# Designing a nanobody against a Parachlamydiales GST N-terminal domain

A tryptophan, set in a loop between a proline and a cysteine, is the most distinctive residue of this site. The target is a GST N-terminal domain-containing protein from a Parachlamydiales bacterium, and the sequence may cover just one domain of it. The binder is a 123-residue nanobody (VHH). All structures and binding effects described here come from computation, not experiment.

Target sequence: MRWLSFFLAALFPFGGTLSLAATGGALNPSIETPVLTLYYAPWCYYSHKVLNYLDRIHKRVPLKDIQNPLYKEELIRLGGKRQIPCLIINQEALYESNEIIAWLSQHQDLLEDRYDTERT

Starting nanobody: QVQLQESGGGLVQAGGSLRLTCALSERTSNILSMGWFRQPPGKEREFVASLFLSDGSTHYTDSVKGRFTISRDNAENTLYLQMNSLKTEDTAVYYCAAADRRYPGSFDPFAYWGQGTQVTVSS

Folding the sequences together gives this model.
């Protein structure tokens, strides 16, 4: 079910950019920019597969290290599994490093650029 | 079973260096990764560094990057932590740990732990 949602996201009409100007500058994300968070642990091999992929394409996403118990509890609530890595996309959980990498590769335009590439 | 034994801890002045050693009791085909954790006084145990046996890649917590180096000697079945430019906040009990290949994506894959070695950094 959740993986089907990502395939349908490629059909997501950007015409949903009917954002009211009042939402700009608020803490709420815009409709055309998903809120992304990658939950990971520094010791996790599969977490590093995702992080290394992001490095290779010169992109980044917000990170939450599950050593923080609040982030661990957040992930369990959002995704229902005690498993990492997990990419949260607007409160929807995507598990499995290969599935996460596939999603990121299809949505590179939604990702922020890395510092080291832009600092030159 | 797999047993881990740390050594090399001690008292050192700030700016100094120590090398921690972790001896494994046997060669292991079931170990995915090895790492160092530390428990500062009055605080929870925290991650320091890891090394993946499959490709030799290493990862560090931010506070030790550039100062600490994790490495291993396959011939002696030994893991090392070289700690340079030590700071008083590096004071902790340091633990060696090994992750079992059976639990690669779990929140807590480390099945084997040493008893710890004290590192004290004086100002």
């Amino acid at each position: 079910m959740r993986w089907l949602s990502f395939f349908l996201a490629a059909l997501f009409p950007f015409g949903g950019t009917l954002s009211l100007a009042a939402t700009g500058g608020a803490l709420n994300p815009s409709i055309e920019t998903p809120v992304l968070t990658l939950y990971y642990a520094p010791w996790c091999y599969y977490s590093h597969k995702v992080l290394n992929y992001l490095d290779r394409i010169h992109k980044r996403v917000p990170l939450k290290d599950i050593q923080n118990p609040l982030y661990k509890e957040e992930l369990i609530r959002l995704g229902g599994k005690r498993q990492i890595p997990c990419l949260i996309i607007n409160q929807e959980a995507l598990y499995e490093s290969n599935e996460i990498i596939a999603w990121l590769s299809q949505h590179q335009d939604l990702l922020e650029d890395r510092y080291d590439t832009e600092r030159t | 079973q797999v047993q881990l034994q740390e050594s090399g801890g001690g008292l050192v002045q700030a700016g100094g260096s120590l090398r921690l050693t972790c001896a494994l009791s046997e060669r292991t085909s079931n170990i995915l990764s090895m790492g160092w954790f530390r428990q500062p006084p009055g605080k929870e145990r925290e991650f320091v560094a890891s090394l993946f046996l499959s490709d030799g890649s290493t990862h560090y917590t931010d506070s030790v990057k550039g100062r600490f180096t994790i490495s291993r000697d396959n011939a002696e079945n030994t893991l090392y932590l070289q700690m340079n430019s030590l700071k008083t906040e590096d004071t902790a009990v340091y633990y060696c740990a090994a992750a079992d290949r059976r639990y690669p994506g779990s929140f807590d894959p480390f099945a084997y732990w040493g008893q710890g070695t004290q590192v004290t950094v004086s100002s």

Numbering runs sequentially along each chain and follows no antibody scheme. In the starting model, the tryptophan, target W43, is surrounded by nanobody F37, F47, P109 and F110. In CDR2, F52 lies against target C44 and Y45, and H59 hydrogen-bonds to target H48. In CDR3, P104 rests on target Y46, G105 forms a backbone hydrogen bond with target I84, and F107 sits among target I66, K72, L75, I76, R82, Q83 and I84.

Mutations are always in the nanobody. Each mutant is built on and compared with the reference, the best design up to that point.

## 1. S57->G

S57->G, in CDR2, is predicted to strengthen binding. The serine has no stable contact with the target, and the glycine only grazes target H48, so the larger changes lie elsewhere. Nanobody L32 now packs against target Y45, while S33 and S50 hydrogen-bond to the backbone of target W43 and P42, respectively. In exchange, nanobody F47 loses a backbone hydrogen bond to target Q67, and H59 stops packing on H48.

Glycine allows backbone angles that other residues disfavor, which may let the nanobody settle differently against the target loop. This mutant becomes the reference.

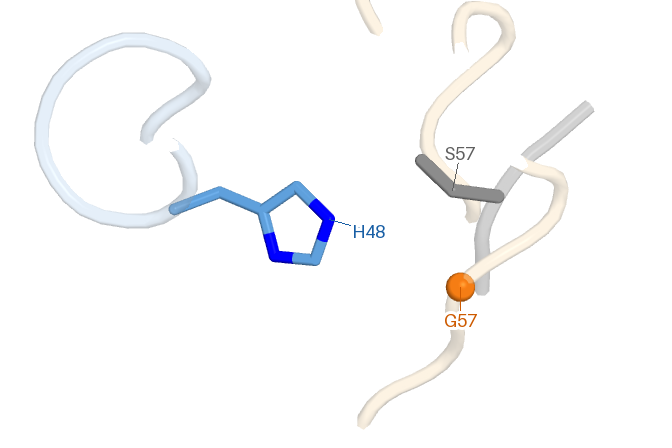
S57->G beside target H48, with the old side chain in gray, the new one in orange and target residues in blue, as in all the close-ups. Throughout, dashed lines are the polar contacts of just the one model drawn; the text goes by what most predictions agree on, which may be fewer bonds.

## 2. F110->K

F110->K, in CDR3, leaves predicted binding about the same. The phenylalanine packs against target W43, whereas the lysine finds no lasting partner. Nanobody F107 also loses its backbone hydrogen bond to W43 and its contact with target I66. These losses do not explain the neutral result, but they suggest that this particular ring is dispensable. The reference keeps F110.

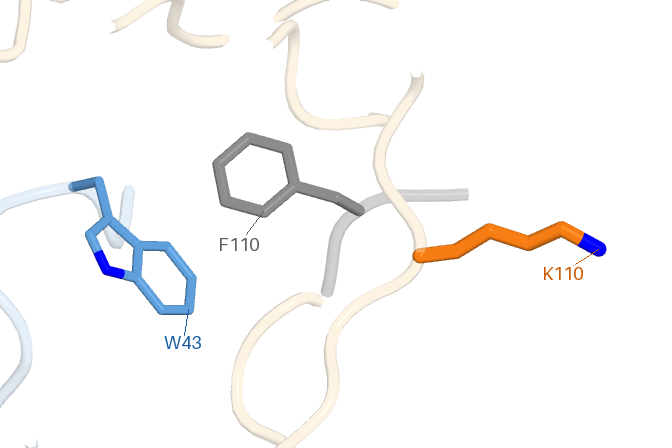
F110->K, shown with target W43.

## 3. S106->N

For S106->N, in CDR3, the predicted effect is neutral. The serine brushes target R82 and I84, and the longer asparagine packs against R82. That closer contact brings no evident benefit, perhaps because resting on a flexible arginine buries little nonpolar surface. The mutation is not kept.

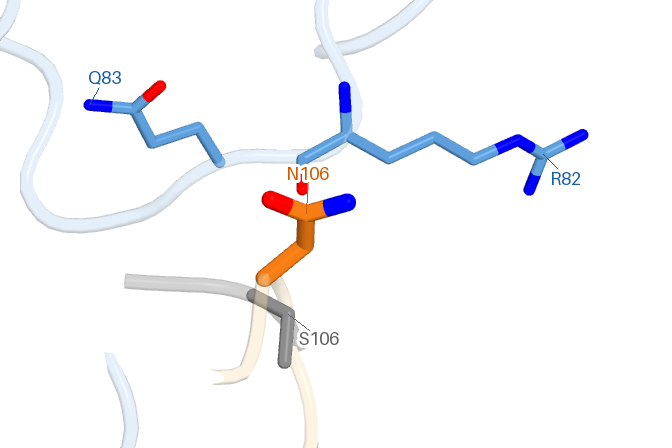
S106->N, shown with target R82 and Q83.

## 4. L32->F + F52->L

L32->F + F52->L underperforms in silico by a wide margin. In the reference, L32 of CDR1 lies against target Y45 and Y46, and F52 of CDR2 spans target W43, C44, Y45 and H48. The mutant yields no reliable model of the complex, so its contacts cannot be described.

The pair moves a ring from one position to another without preserving the fit. Crowding at 32, a gap at 52 or both could be responsible. The reference stands.

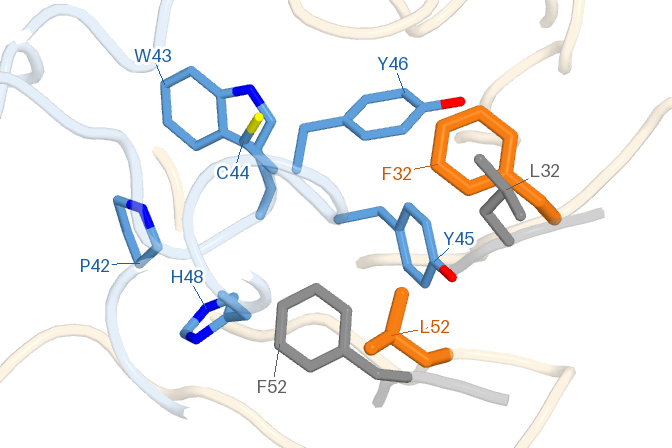
L32->F + F52->L, shown with target P42, W43, C44, Y45, Y46 and H48.

## 5. L32->I

L32->I makes no appreciable difference to predicted binding. Leucine touches both target Y45 and Y46, while isoleucine holds on to Y45 alone. The two side chains match in size and hydrophobicity, and an aliphatic contact with Y45 appears to be enough here. Leucine stays in the reference.

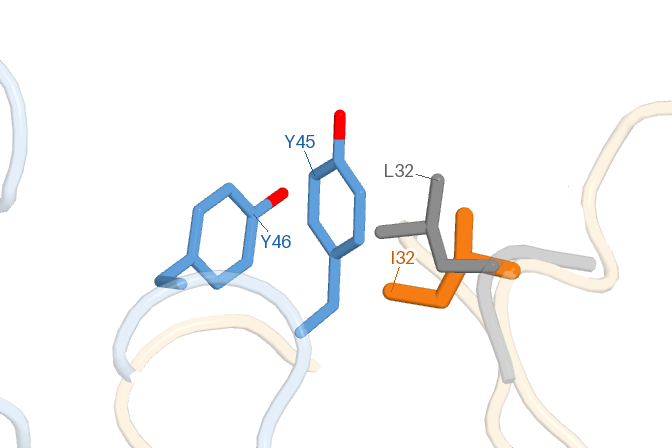
L32->I, shown with target Y45 and Y46.

## 6. F52->N

The predicted effect of F52->N is strongly negative. Of the phenylalanine's partners, target W43, C44, Y45 and H48, the asparagine reaches only Y45. Nearby hydrogen bonds disappear too: those from nanobody S33 and S50 to the target backbone, and that from D55 to H48. Nanobody H59 regains its packing on H48, which does not make up for them.

This single mutation isolates position 52. Its broad nonpolar ring seems both to cover the target surface and to hold neighboring polar groups in register, which a small amide cannot do. F52 is retained.

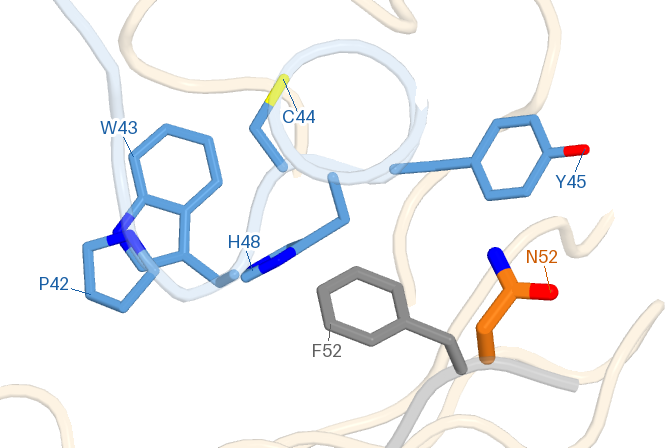
F52->N, shown with target P42, W43, C44, Y45 and H48.

## 7. L32->Y + G105->Y

L32->Y + G105->Y is predicted to weaken binding. Y32 fails to hold the contacts that leucine makes with target Y45 and Y46. In CDR3, Y105 keeps the backbone hydrogen bond to target I84 and adds packing on target Y46 and Q83. Nanobody H59 packs on target H48, but S33, S50 and D55 lose their hydrogen bonds to the target.

The two bulky rings may displace the loops enough to cost more than they add, though their effects cannot be separated. Neither is carried forward.

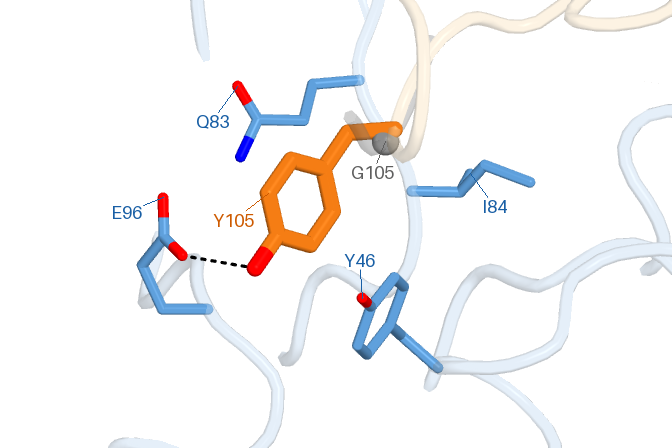
G105->Y, shown with target Y46, Q83, I84 and E96.

## 8. L32->G + F107->S

With L32->G + F107->S, predicted binding is much weaker. Glycine has no side chain to offer target Y45 and Y46. F107 fills the pocket lined by target I66, L75, I76 and I84 together with K72, R82 and Q83, and its backbone hydrogen-bonds to target W43. Serine replaces all of this with a backbone hydrogen bond to R82.

The emptied pocket is the more extensive loss and a plausible main cause, although both mutations remove hydrophobic contact. The reference is unchanged.

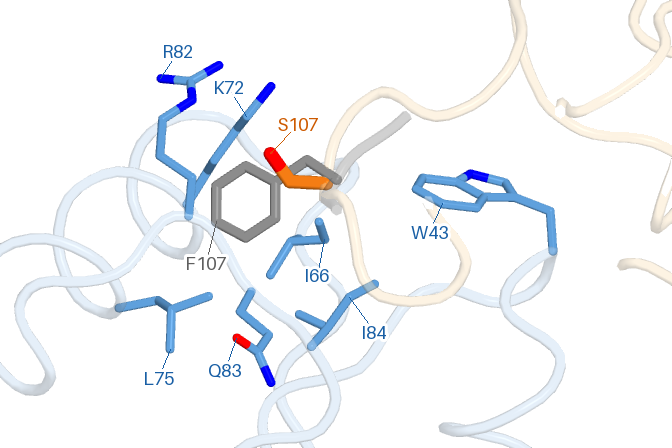
F107->S, shown with target W43, I66, K72, L75, R82, Q83 and I84.

## 9. S33->T + S54->D

S33->T + S54->D outperforms the reference in silico. In CDR1, S33 hydrogen-bonds to the backbone of target W43, whereas T33 only lightly touches W43 and Y45. In CDR2, S54 skims target Y45 and H48, while D54 both packs against Y45 and hydrogen-bonds to it.

A carboxylate is a good acceptor for a tyrosine hydroxyl, so the contacts point toward D54 as the source of the gain. Neither mutation is tested alone, however. Both enter the new reference.

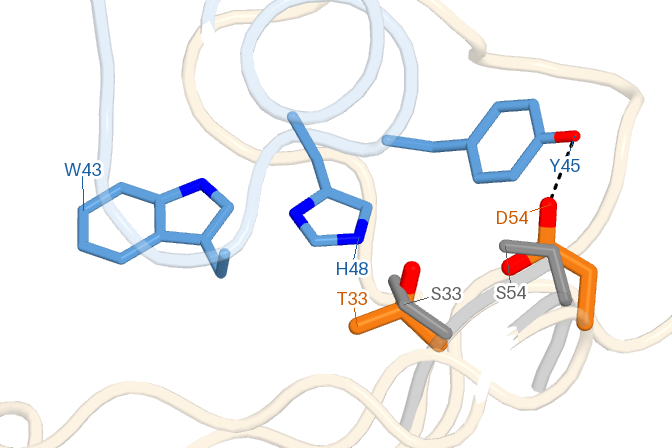
S33->T + S54->D, shown with target W43, Y45 and H48.

## 10. L32->I + F107->L

The predicted effect of L32->I + F107->L is negative. I32 keeps the leucine's contact with target Y45 and adds Y46. L107 still touches target I66, K72, R82, Q83 and I84, but it no longer reaches L75 and I76, and the backbone hydrogen bond to W43 is gone.

Since L32->I is neutral on the earlier reference, position 107 is the likelier cause. Hydrophobicity alone seems insufficient there, as the pocket also calls for the reach of a ring. The mutant is set aside.

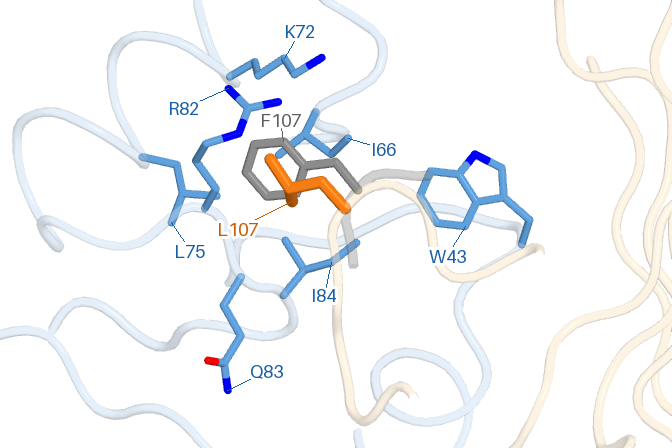
F107->L, shown with target W43, I66, K72, L75, R82, Q83 and I84.

## 11. P104->A + S106->L

P104->A + S106->L, both in CDR3, is predicted to strengthen binding. Alanine rests on target Y46 as proline does, and leucine, like serine, makes only glancing contact with target R82 and I84. The visible change is in CDR1, where nanobody T33 now packs against target W43 and hydrogen-bonds to its backbone.

The mutated residues' own contacts do not account for the gain. Releasing the proline's constraint or adding the leucine may adjust CDR3 so that the adjacent loop seats better. The pair is carried forward as the reference.

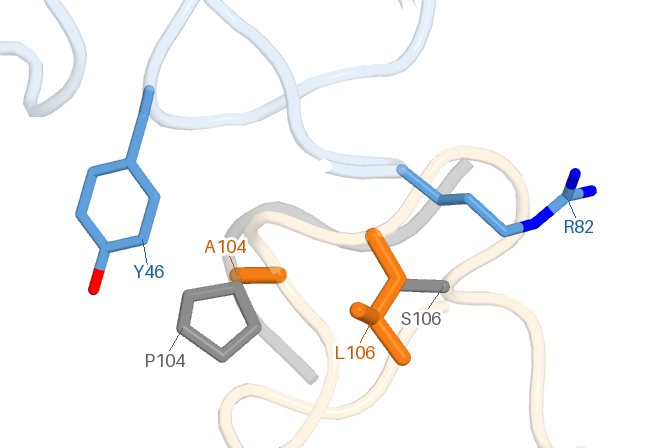
P104->A + S106->L, shown with target Y46 and R82.

## 12. P109->E + F110->E

P109->E + F110->E is predicted to weaken binding greatly. Both original CDR3 residues pack against target W43, and neither glutamate does. E109 forms a salt bridge with target K72, E110 grazes target R82, and the nanobody shifts on the target. Nanobody F107 now packs on W43, but T33 loses its hold on that residue and S50 its hydrogen bond to target P42.

Because F110->K is tolerated on an earlier reference, the trouble may be the loss of the proline or the adjacent negative charges. The salt bridge does not compensate, and the reference stands.

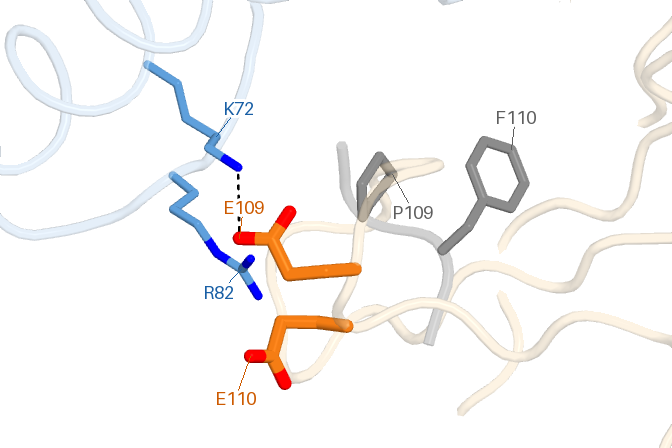
P109->E + F110->E, with the old nanobody laid onto the new pose, shown with target K72 and R82.

## 13. S50->L + F107->E

In silico, S50->L + F107->E underperforms severely. L50, in CDR2, still packs against target W43 but lacks the hydroxyl that bonds to the backbone of target P42. E107 keeps the backbone hydrogen bond to W43, packs on target K72 and forms salt bridges with K72 and R82, while abandoning the pocket's hydrophobic residues. Nanobody T33 also loses its contacts with W43, and F47 its packing on P42.

The pocket's positive residues make glutamate look suitable, but exposed salt bridges probably repay little of the lost nonpolar burial. S50->L may share the blame. Neither mutation is kept.

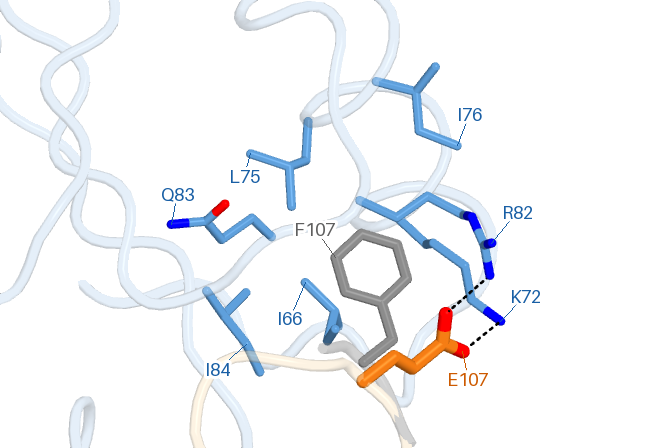
F107->E, shown with target I66, K72, L75, I76, R82, Q83 and I84.

## 14. L32->H

L32->H has a negative predicted effect. Histidine packs against target Y45 just as leucine does, but the neighboring T33 loses its hydrogen bond to the backbone of target W43. A flat, polar ring may fit this spot less well than an aliphatic side chain and nudge CDR1 out of place. The reference keeps leucine.

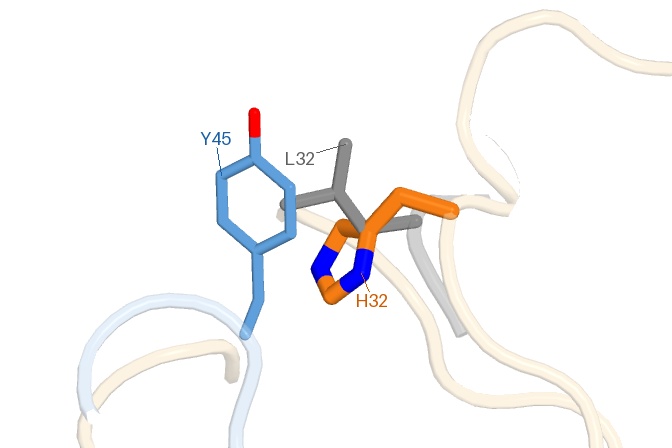
L32->H, shown with target Y45.

## 15. L32->F + G105->I

Predicted binding falls sharply with L32->F + G105->I. F32 retains the contact with target Y45. I105 gains packing on target Y46 and Q83 but loses the glycine's backbone hydrogen bond to target I84. Nanobody T33 gives up both its hydrogen bond and its packing with target W43.

The β-branched isoleucine may distort the CDR3 backbone, while a ring at 32 again accompanies a loosened CDR1. Either could contribute, and both are discarded.

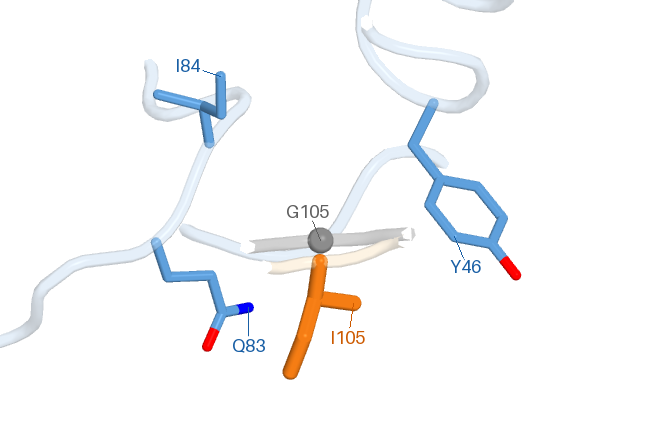
G105->I, shown with target Y46, Q83 and I84.

## 16. L32->V + G105->P

L32->V + G105->P performs on a par with the reference in silico. Valine preserves the leucine's contact with target Y45. Proline adds packing on target Y46 and Q83 and keeps the backbone hydrogen bond to target I84, presumably through its carbonyl, since proline has no amide hydrogen.

Position 105 therefore need not be glycine. Unless the two mutations offset each other, the added packing is worth little. The reference does not change.

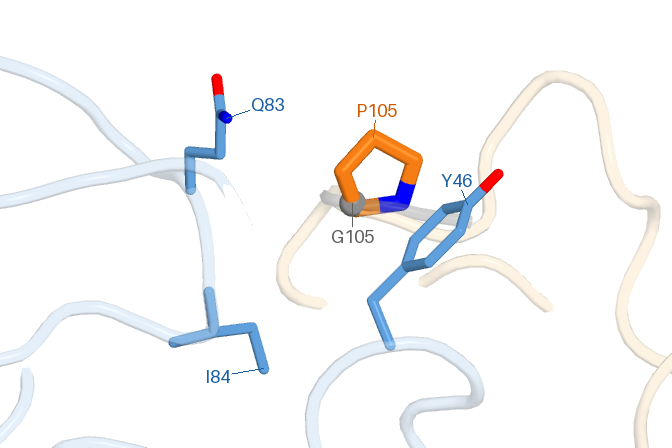
G105->P, shown with target Y46, Q83 and I84.

## 17. A104->P + F107->G

A104->P + F107->G has a large negative predicted effect. The restored proline makes no stable contact where alanine rests on target Y46. G107 vacates the pocket, loses the backbone hydrogen bond to target W43 and merely brushes R82. Nanobody G105 loses its bond to target I84, and T33 its contacts with W43.

Earlier references accommodate P104, so the missing ring is probably the main cause, and it may be what anchors the surrounding loop. The mutant is not kept.

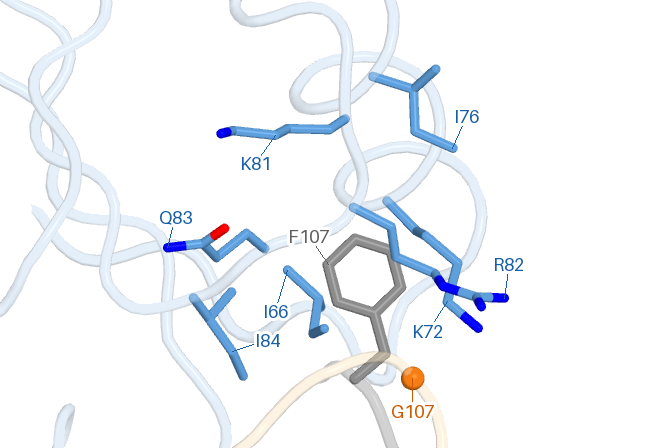
F107->G, shown with target I66, K72, I76, K81, R82, Q83 and I84.

## 18. A104->W

A104->W underperforms in silico. Alanine touches target Y46, and tryptophan touches both Y45 and Y46, so the contacts alone do not explain the decline. The large indole may be awkward to accommodate beside these tyrosines. The reference keeps alanine.

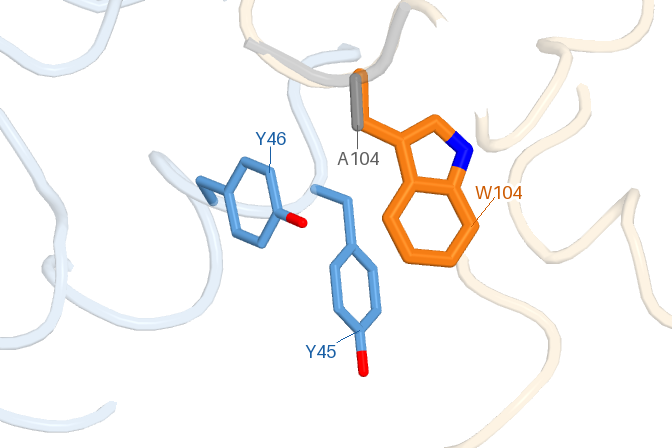
A104->W, shown with target Y45 and Y46.

## The best design

The best design is mutant 11, which carries S33->T + S54->D + S57->G + P104->A + S106->L. It far outperforms the starting nanobody in silico, and its interface is modelled with confidence.

Final sequence: QVQLQESGGGLVQAGGSLRLTCALSERTSNILTMGWFRQPPGKEREFVASLFLDDGGTHYTDSVKGRFTISRDNAENTLYLQMNSLKTEDTAVYYCAAADRRYAGLFDPFAYWGQGTQVTVSS

In this model, nanobody T33, F47, S50, F52, P109 and F110 pack around target W43. Along the adjoining helix, nanobody D54 hydrogen-bonds to target Y45 and forms a salt bridge with K49, while D55 hydrogen-bonds to target H48 and N52.

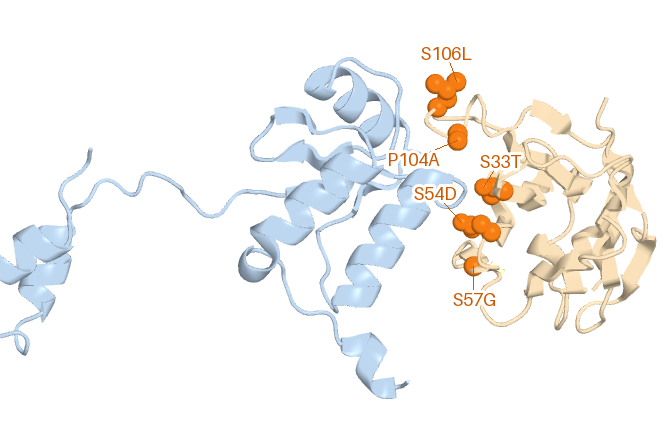
The final complex, with the target in pale blue, the nanobody in pale orange and side chains that differ from the start as orange spheres.

## What this target wants from a binder

The predictions favor two aromatic anchors on the nanobody: F52 across target W43, C44, Y45 and H48, and F107 deep in the pocket that reaches target L75 and I76. Every mutant that replaces either one underperforms, even with leucine.

Around these anchors, the models favor small hydroxyl side chains at nanobody positions 33 and 50 to bond with the backbone of target W43 and P42, and aspartates at 54 and 55 facing the helix. Glycine is preferred to serine at 57. Position 32 suits an aliphatic residue against target Y45, and 104 a small one against Y46, with alanine favored in combination with L106. At 105, keeping the backbone bond to target I84 appears more useful than adding bulk. Position 110 tolerates lysine.

The predictions argue against rings at 32, tryptophan at 104, paired glutamates at 109 and 110, and trading hydrophobic packing for salt bridges to target K72 or R82.